The target is a protein encoded in hypervariable junctions of pilus gene clusters, from Bacillota.

Target sequence: MGKDLEYYLNLEYEIKLKKLSQEEGGGWFAEIPLLPGCMSDGESLEEAVENLGNAKREWIEASFELGRAIPEPTAEEFSGQLRVRMPKTLHRTLSQMAKDENVSLNQLIIHQLSKGIGYRL

Starting nanobody binder, numbered sequentially along the chain: QLQLVESGGGLVQPGGSLRLSCEASGSPISSAKTAWYRQAPGKQRELVAWINRKGETNYADSVKGRFTISRDNAKNTVYLQMNSLRPEDTAIYYCAAREAEFGRVRMHWGKGTPVTVSS

Co-folded model of the target and the binder:
């Protein structure tokens, strides 16, 4: 069994959603950025997502007919696990901060990194 | 390129009726969610009514029961029938249609048609 419709339908594509302002006509906009032109809207979030699912199916089916390559998400490029080496004095400082805040060292590091790069937890 | 032209505005007495037209060109109006907005002097533009691609409609509370939005796909036109007009309905009325582009929502606006309701 090759890469058929069900293969692509089961891939975890990133979906972007936007609640539309009154000046944009209201409702919700949805798209799959990796699939150019695969987008939808709806009056509710649920409707927009349902319509996006239909748009995805049609996009993939059209690609089979056209011989167009179908981009695939890089689903497992990052595990969320890594090993870090640091100076002993920094390790001590982070460990003391975690103790003072009554959290694990891992939780403290995640918080500090997120704050430093502007990532929302 | 979707383009919209409004017509049908004018001066009318309270209790009167007007029918606004929004004629589209460049794309089928049936493929866009279309709405009427209005803006009175010194106020923010407000939604009056919309009709979506499925033909479902919605109205601002201030106009329910008095205004009716409809679409004629053969004429590529959306209408706003305004009955029982009141002085507070005085505004410039704009037709707007929404198309989705890659990564963006794109609103197409007409130039507006003025409506004045006064004795």
């Amino acid at each position: 069994m090759g890469k058929d419709l069900e293969y692509y339908l089961n891939l975890e594509y990133e979906i972007k959603l936007k609640k539309l302002s009154q000046e944009e006509g209201g409702g919700w906009f949805a798209e799959i950025p990796l699939l150019p032109g695969c987008m939808s809207d709806g009056e509710s979030l649920e409707e927009a997502v349902e319509n996006l699912g239909n748009a995805k199916r049609e996009w993939i089916e059209a690609s089979f007919e056209l011989g167009r390559a179908i981009p695939e998400p890089t689903a497992e490029e990052f595990s969320g696990q890594l090993r870090v080496r640091m100076p002993k004095t920094l390790h001590r400082t982070l460990s003391q901060m975690a103790k003072d805040e009554n959290v694990s060292l891992n939780q403290l590091i995640i918080h500090q990194l997120s704050k430093g790069i502007g990532y929302r937890l | 390129q979707l383009q919209l032209v409004e017509s049908g505005g004018g001066l009318v007495q309270p209790g009167g009726s007007l029918r606004l037209s929004c004629e589209a060109s460049g794309s089928p109006i049936s493929s866009a969610k279309t709405a009427w907005y209005r803006q009175a002097p010194g106020k923010q533009r407000e939604l009056v009514a919309w009709i979506n691609r499925k033909g479902e409609t919605n109205y601002a509370d201030s106009v329910k029961g008095r205004f009716t939005i409809s679409r004629d796909n053969a004429k590529n036109t959306v209408y706003l029938q305004m009955n029982s007009l009141r002085p507070e309905d005085t505004a410039i009325y704009y037709c707007a249609a929404r198309e989705a582009e890659f990564g963006r929502v794109r609103m197409h606006w007409g130039k507006g048609t003025p409506v004045t309701v006064s004795s």

Nothing here has been measured: every structure and every effect on binding is a computed prediction.

## Design 1: Arg98Ser

In the Arg98Ser variant, the predicted interaction with the target is greatly weakened. In the baseline, Arg98 of CDR3 forms a salt bridge with target Asp41, rests against Leu20 and hydrogen-bonds to the backbone of Glu24, Gly25 and Gly26. The variant has no reliable pose, probably because a short, neutral serine cannot span this network. The starting design remains the baseline.

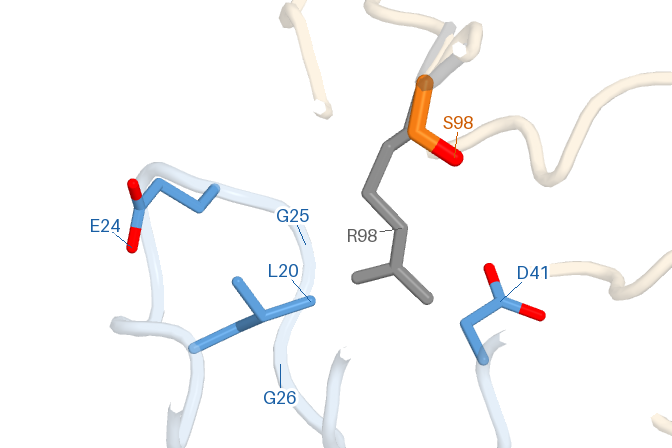
Arg98Ser overlaid on the baseline pose, with the old side chain gray, the new one orange, and target Leu20, Glu24, Gly25, Gly26 and Asp41 blue. In every panel, a dashed line is a polar contact in that particular model; the text counts only contacts that most of the models share.

## Design 2: Lys33Tyr

The modelled grip of the Lys33Tyr variant loosens sharply. Lys33, in CDR1, pairs with target Glu43 and hydrogen-bonds to the backbone of Gly25. Tyrosine puts a neutral ring in place of that positive charge, which may be why the binder's placement becomes uncertain. Lys33 stays.

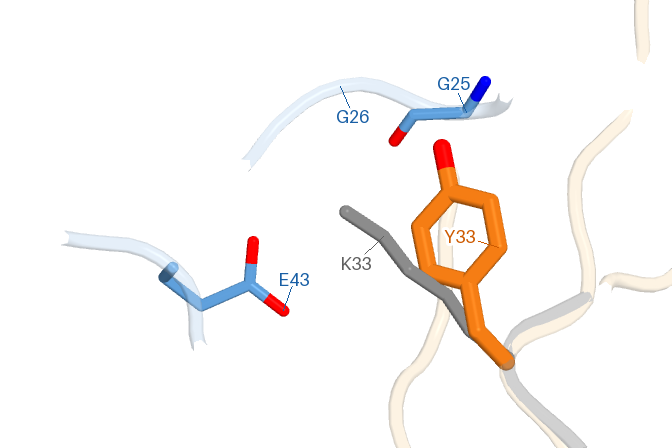
Lys33Tyr on the baseline pose, with target Gly25, Gly26 and Glu43.

## Design 3: Trp50Lys

The mutation here is Trp50Lys, and predicted binding worsens greatly. Trp50, in CDR2, lies against target Glu43. Lysine could in principle pair with that acid, yet no dependable complex emerges, suggesting that the broad ring matters more than an extra charge. The baseline stands.

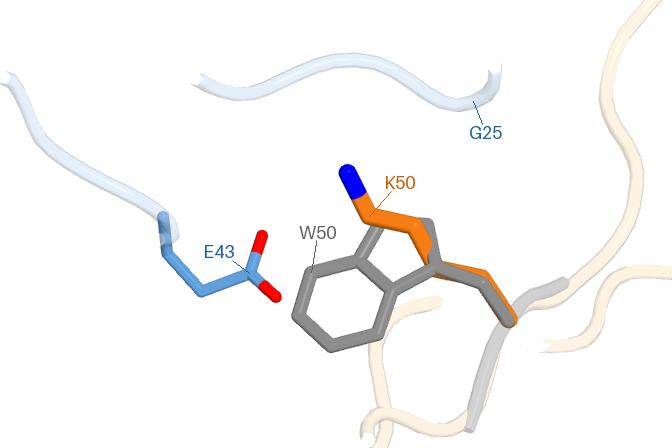
Trp50Lys on the baseline pose, with target Gly25 and Glu43.

## Design 4: Arg53His, Val105Met, Met107Asn

Bottom line on Arg53His, Val105Met and Met107Asn: much poorer predicted binding. In the baseline, Arg53 of CDR2 forms a salt bridge with target Asp41. In CDR3, Val105 meets target Leu20 and Phe29, and Met107 meets target Glu24. The variant cannot be placed with confidence, and the loss cannot be assigned to any one mutation. None is kept.

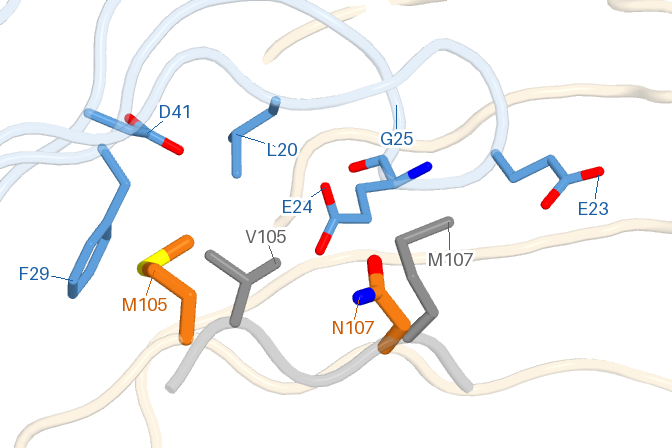
Val105Met and Met107Asn on the baseline pose, with target residues including Leu20, Glu24 and Phe29.

## Design 5: Arg53Tyr

In the Arg53Tyr variant, the computed interaction is weakened. Tyrosine can donate a hydrogen bond but lacks the charge that arginine offers target Asp41. Losing that salt bridge is the likely cause, though the new pose is uncertain. Arg53 stays.

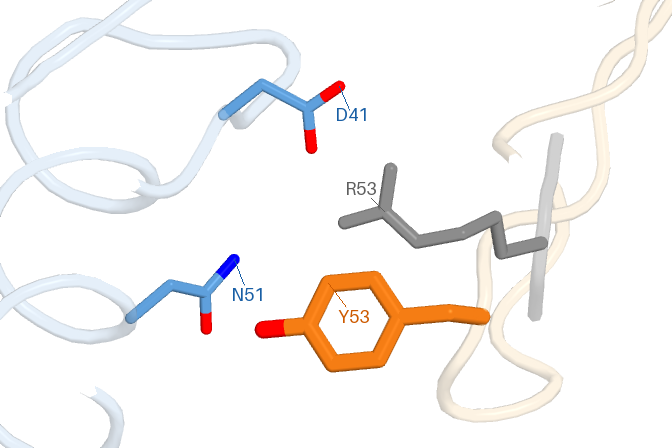
Arg53Tyr with target Asp41 and Asn51.

## Design 6: Val105Lys

The predicted grip of the Val105Lys variant loosens severely. Valine sits against the hydrophobic side chains of target Leu20 and Phe29. No trustworthy pose is found with lysine, whose charge is probably costly to bury there, even on so acidic a target. The mutation is dropped.

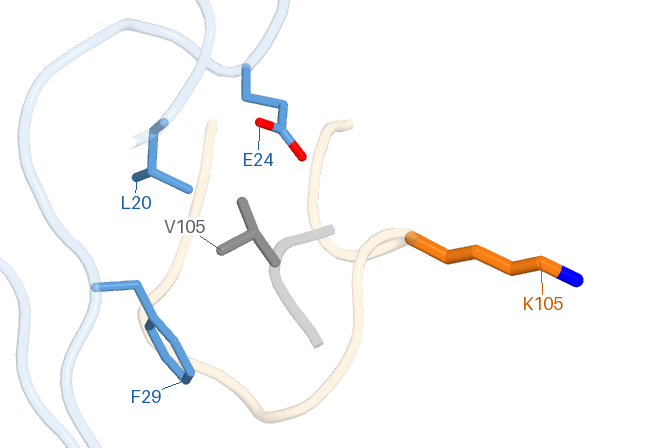
Val105Lys on the baseline pose, with target Leu20, Glu24 and Phe29.

## Design 7: Val105Asn

Next is Val105Asn, for which modelled binding worsens, though less than with lysine. Asparagine is neutral and close to valine in size, but the pose is again unresolved. Both results suggest that target Leu20 and Phe29 prefer a nonpolar partner. Val105 stays.

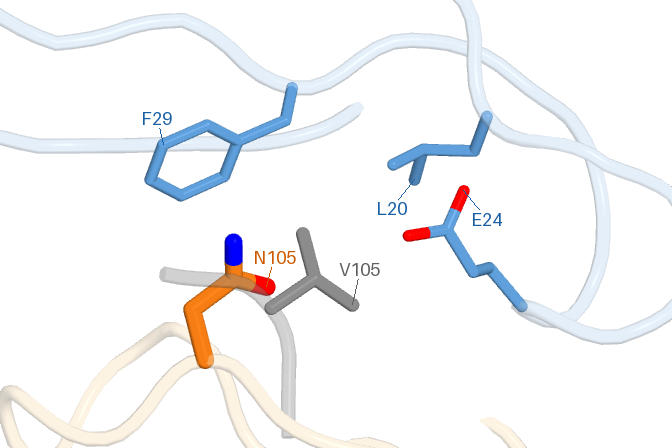
Val105Asn on the baseline pose, with target Leu20, Glu24 and Phe29.

## Design 8: Ile29Val, Arg53Pro, Arg98Lys

The net result of Ile29Val, Arg53Pro and Arg98Lys is far poorer predicted binding. Binder Ile29, in CDR1, has no stable target contact, whereas both arginines pair with target Asp41. Proline removes a charge, and lysine lacks arginine's spread of hydrogen-bond donors. Either could matter, but the mutations come together and give no reliable pose. The baseline is unchanged.

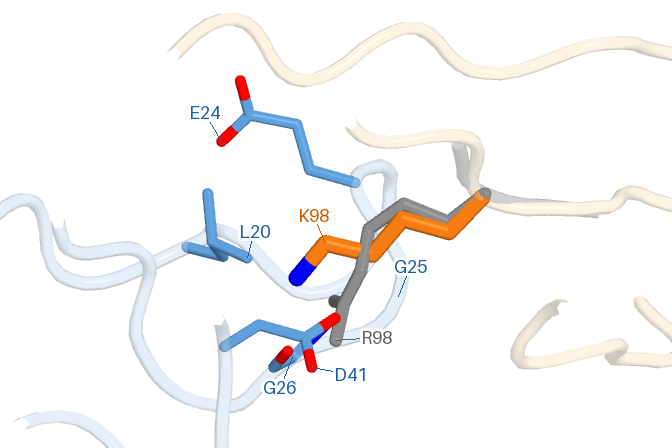
Arg98Lys on the baseline pose, with target Leu20, Glu24, Gly25, Gly26 and Asp41.

## Design 9: Trp50Tyr

In the Trp50Tyr variant, the interaction is predicted to weaken. The side chain that faced target Glu43 is still aromatic, but its contacts can no longer be read with confidence. With lysine also unfavorable, tryptophan's larger surface appears to be what suits this spot. Trp50 stays.

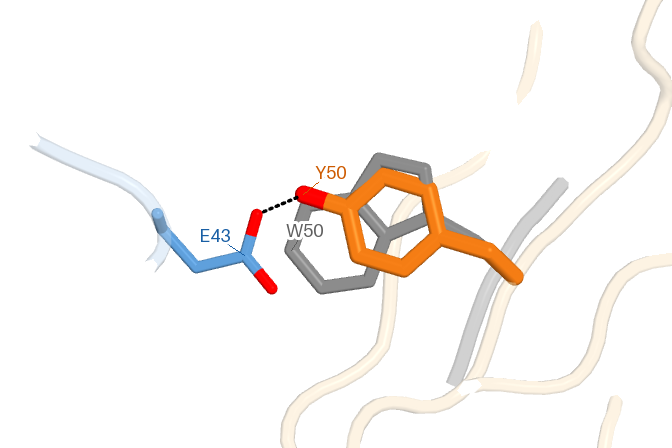
Trp50Tyr with target Glu43.

## Design 10: Lys33Thr

The computed grip of the Lys33Thr variant loosens greatly. Like tyrosine, threonine leaves the pose in doubt. That bulky and small neutral residues fare alike suggests that lysine's charge and reach are needed to engage target Glu43 and Gly25. The baseline stands.

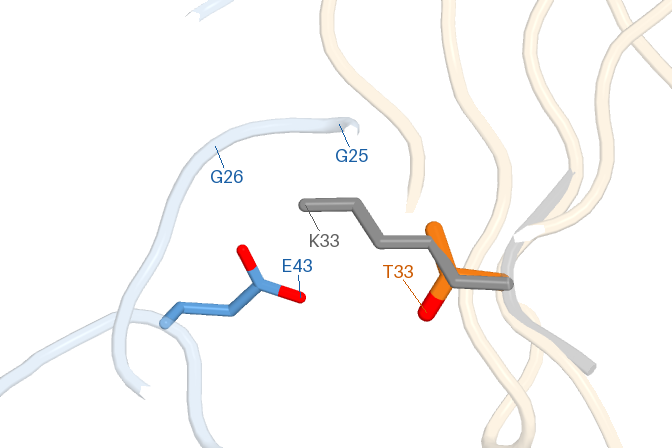
Lys33Thr on the baseline pose, with target Gly25, Gly26 and Glu43.

## Design 11: Ala32Phe

This design carries Ala32Phe, and predicted binding improves. Neither side chain at this CDR1 position holds a steady contact with the target, and binder Arg98 even loses its hydrogen bond to target Gly25. The contacts do not explain the gain. Phe32 enters the baseline.

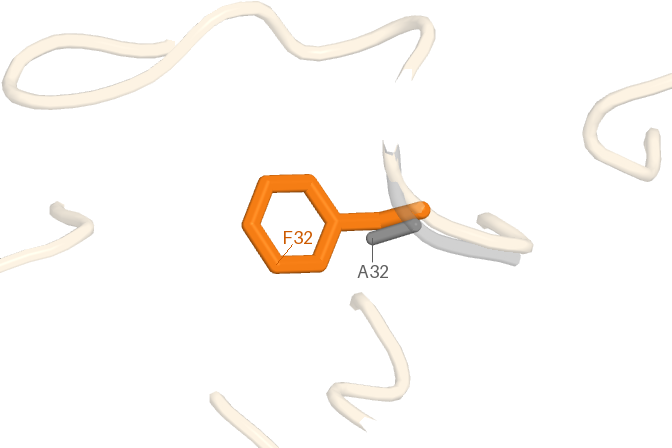
Ala32Phe, with no target residue near enough to draw.

## Design 12: Ile29Val, Arg104Glu

Bottom line on Ile29Val with Arg104Glu: much poorer modelled binding. Binder Ile29 makes no lasting contact, and Arg104, in CDR3, only grazes target Phe29. Charge reversal might be unfavorable near an acidic target, but the pose is uncertain and the contacts offer no clear cause. The pair is not adopted.

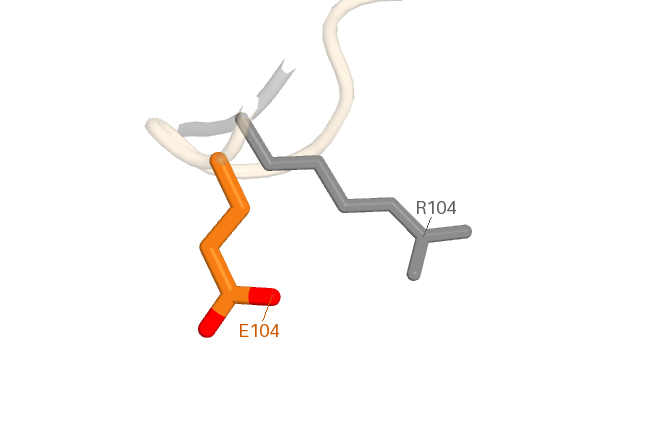
Arg104Glu, with no target residue near enough to draw.

## Design 13: Ile29Val, Ala100Leu, Arg104Glu

In the variant with Ile29Val, Ala100Leu and Arg104Glu, the predicted interaction is strengthened. Ala100, in CDR3, touches target Phe29 and Met39. Leucine keeps those contacts and extends along the target strand to Ser40 and Asp41. Binder Val29 has no steady contact, and Glu104 only brushes target Phe29.

Ala100Leu is the sole difference from Design 12, so it accounts for the turnaround, probably by filling space that alanine leaves empty. All three mutations join the baseline.

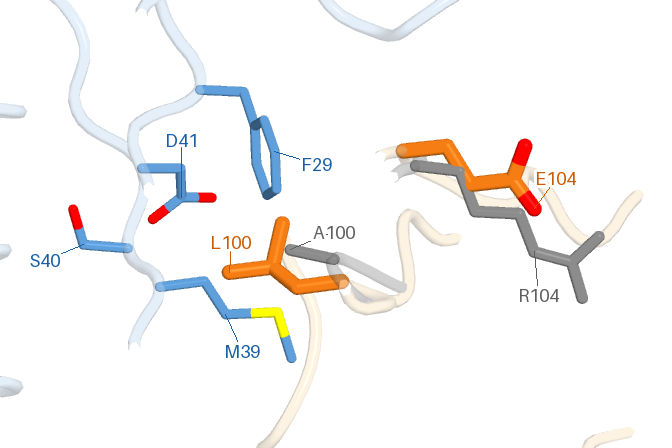
Ala100Leu and Arg104Glu with target Phe29, Met39, Ser40 and Asp41.

## Design 14: Arg98Leu

The expected grip of the Arg98Leu variant loosens drastically. Leucine might still meet target Leu20, but its side chain can neither pair with Asp41 nor hydrogen-bond to the backbone of Glu24 and Gly26. As with serine, no convincing pose appears, which points to arginine's polar tip as the important part. Arg98 stays.

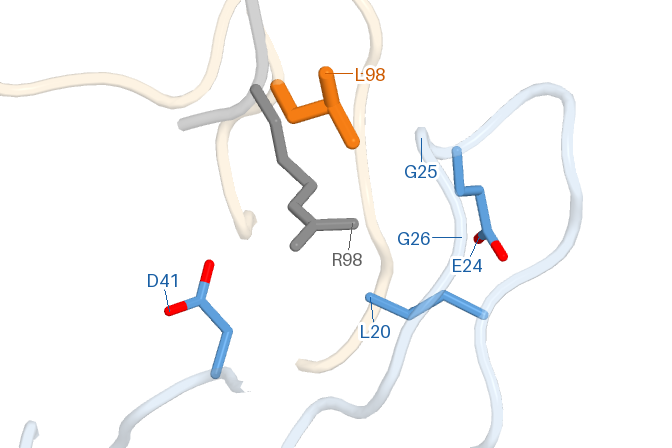
Arg98Leu on the baseline pose, with target Leu20, Glu24, Gly25, Gly26 and Asp41.

## Design 15: Glu56Ser, Glu101Ser, Glu104Lys

Here the mutations are Glu56Ser, Glu101Ser and Glu104Lys, and predicted binding holds about level. Ser56, in CDR2, removes a negative charge near target Glu47 but forms no stable contact. CDR3 position 101 still skims target Phe29 and Met39, and position 104 still skims Phe29. Binder Phe102 loses its contact with target Met39. The effects may be small or may cancel, and the baseline is retained.

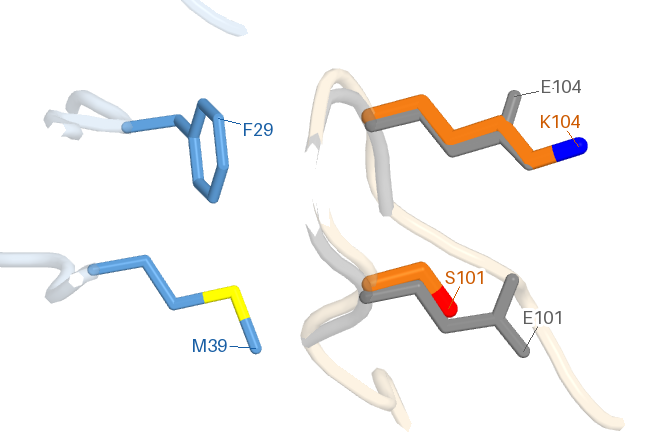
Glu101Ser and Glu104Lys with target Phe29 and Met39.

## Design 16: Phe102Ile, Glu104His

The net result of Phe102Ile and Glu104His is improved predicted binding. Phe102, in CDR3, spreads over target Glu31, Ile32, Pro33, Leu35, Pro36, Gly37 and Met39, while isoleucine keeps only Pro36 and Gly37. His104, like the glutamate before it, has just a glancing contact with target Phe29. A compact side chain may fit the target loop better, or shedding a negative charge may help, but neither effect is isolated. Both mutations enter the baseline.

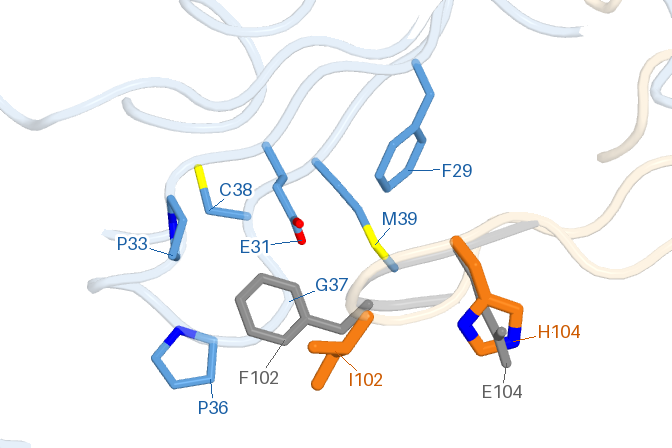
Phe102Ile and Glu104His with target residues including Phe29, Pro36, Gly37 and Met39.

## Design 17: Arg53Phe

In the Arg53Phe variant, the modelled interaction is greatly weakened. The salt bridge to target Asp41 gives way to faint contact with Asp41 and Asn51, and framework Arg45 also loses its salt bridge to target Glu23. As with tyrosine, a ring seems unable to replace the charge. The baseline stands.

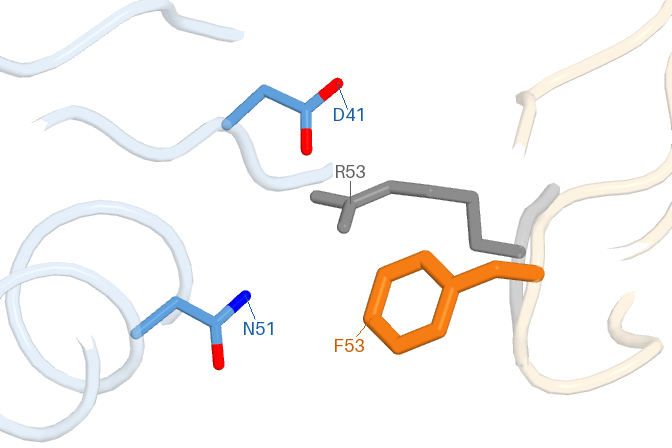
Arg53Phe with target Asp41 and Asn51.

## Design 18: Arg53Pro, His104Glu, Arg106Tyr

This design combines Arg53Pro, His104Glu and Arg106Tyr, and computed binding worsens. Pro53 loses the salt bridge to target Asp41, position 104 remains marginal to target Phe29, and CDR3 position 106 has no persistent contact before or after. The lost bridge fits the other Arg53 results, although all three mutations may contribute. None is kept.

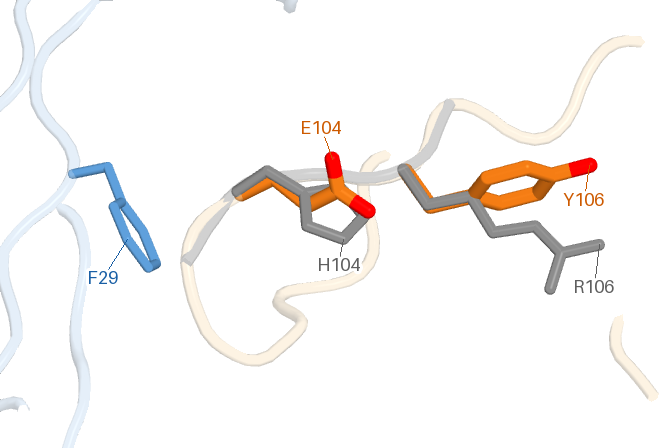
His104Glu and Arg106Tyr with target Phe29.

## The resulting binder

The best overall is Design 16, which carries Ile29Val, Ala32Phe, Ala100Leu, Phe102Ile and Arg104His relative to the start. It is predicted to bind far better than the starting nanobody, and its interface is modelled with confidence.

Final sequence: QLQLVESGGGLVQPGGSLRLSCEASGSPVSSFKTAWYRQAPGKQRELVAWINRKGETNYADSVKGRFTISRDNAKNTVYLQMNSLRPEDTAIYYCAARELEIGHVRMHWGKGTPVTVSS

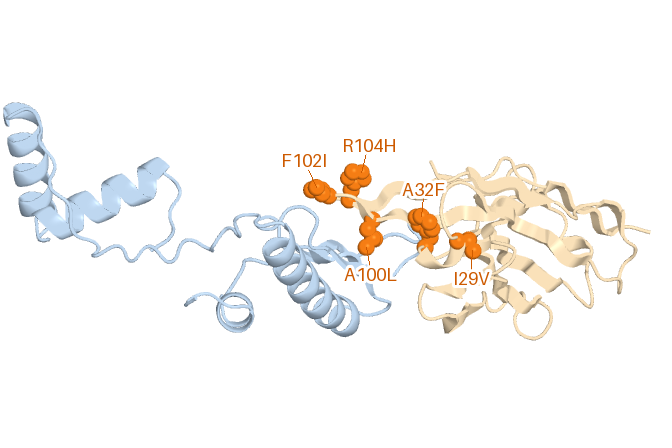
The whole final complex, with the target pale blue, the binder pale orange and the side chains that differ from the start as orange spheres.

## What this target wants

The predictions favor positive side chains placed against particular target acids. Binder Arg98 pairs with target Asp41 while holding the backbone of Glu24 and Gly26. Binder Arg53 also engages Asp41, and Lys33 links target Glu43 to Gly25, with the binder's broad Trp50 ring lying against Glu43. The salt bridges from binder Arg45 to target Glu23 and from binder Lys54 to target Glu47 fit this pattern but are untested by mutation.

They also favor aliphatic side chains in CDR3: Leu100 over target Phe29 and Met39 through Asp41, and Val105 against target Leu20 and Phe29. Binder Ile102 on target Pro36 and Gly37 is supported only together with His104, and binder Phe32 helps for reasons the contacts do not show.

The changes to avoid, by these predictions, are removing the charge at binder positions 33, 53 or 98, replacing Trp50 with a smaller residue, and making position 105 polar. Shifting the edge of the interface toward positive charge brings no clear predicted gain in itself, so charge appears most useful where it has a defined partner on the target.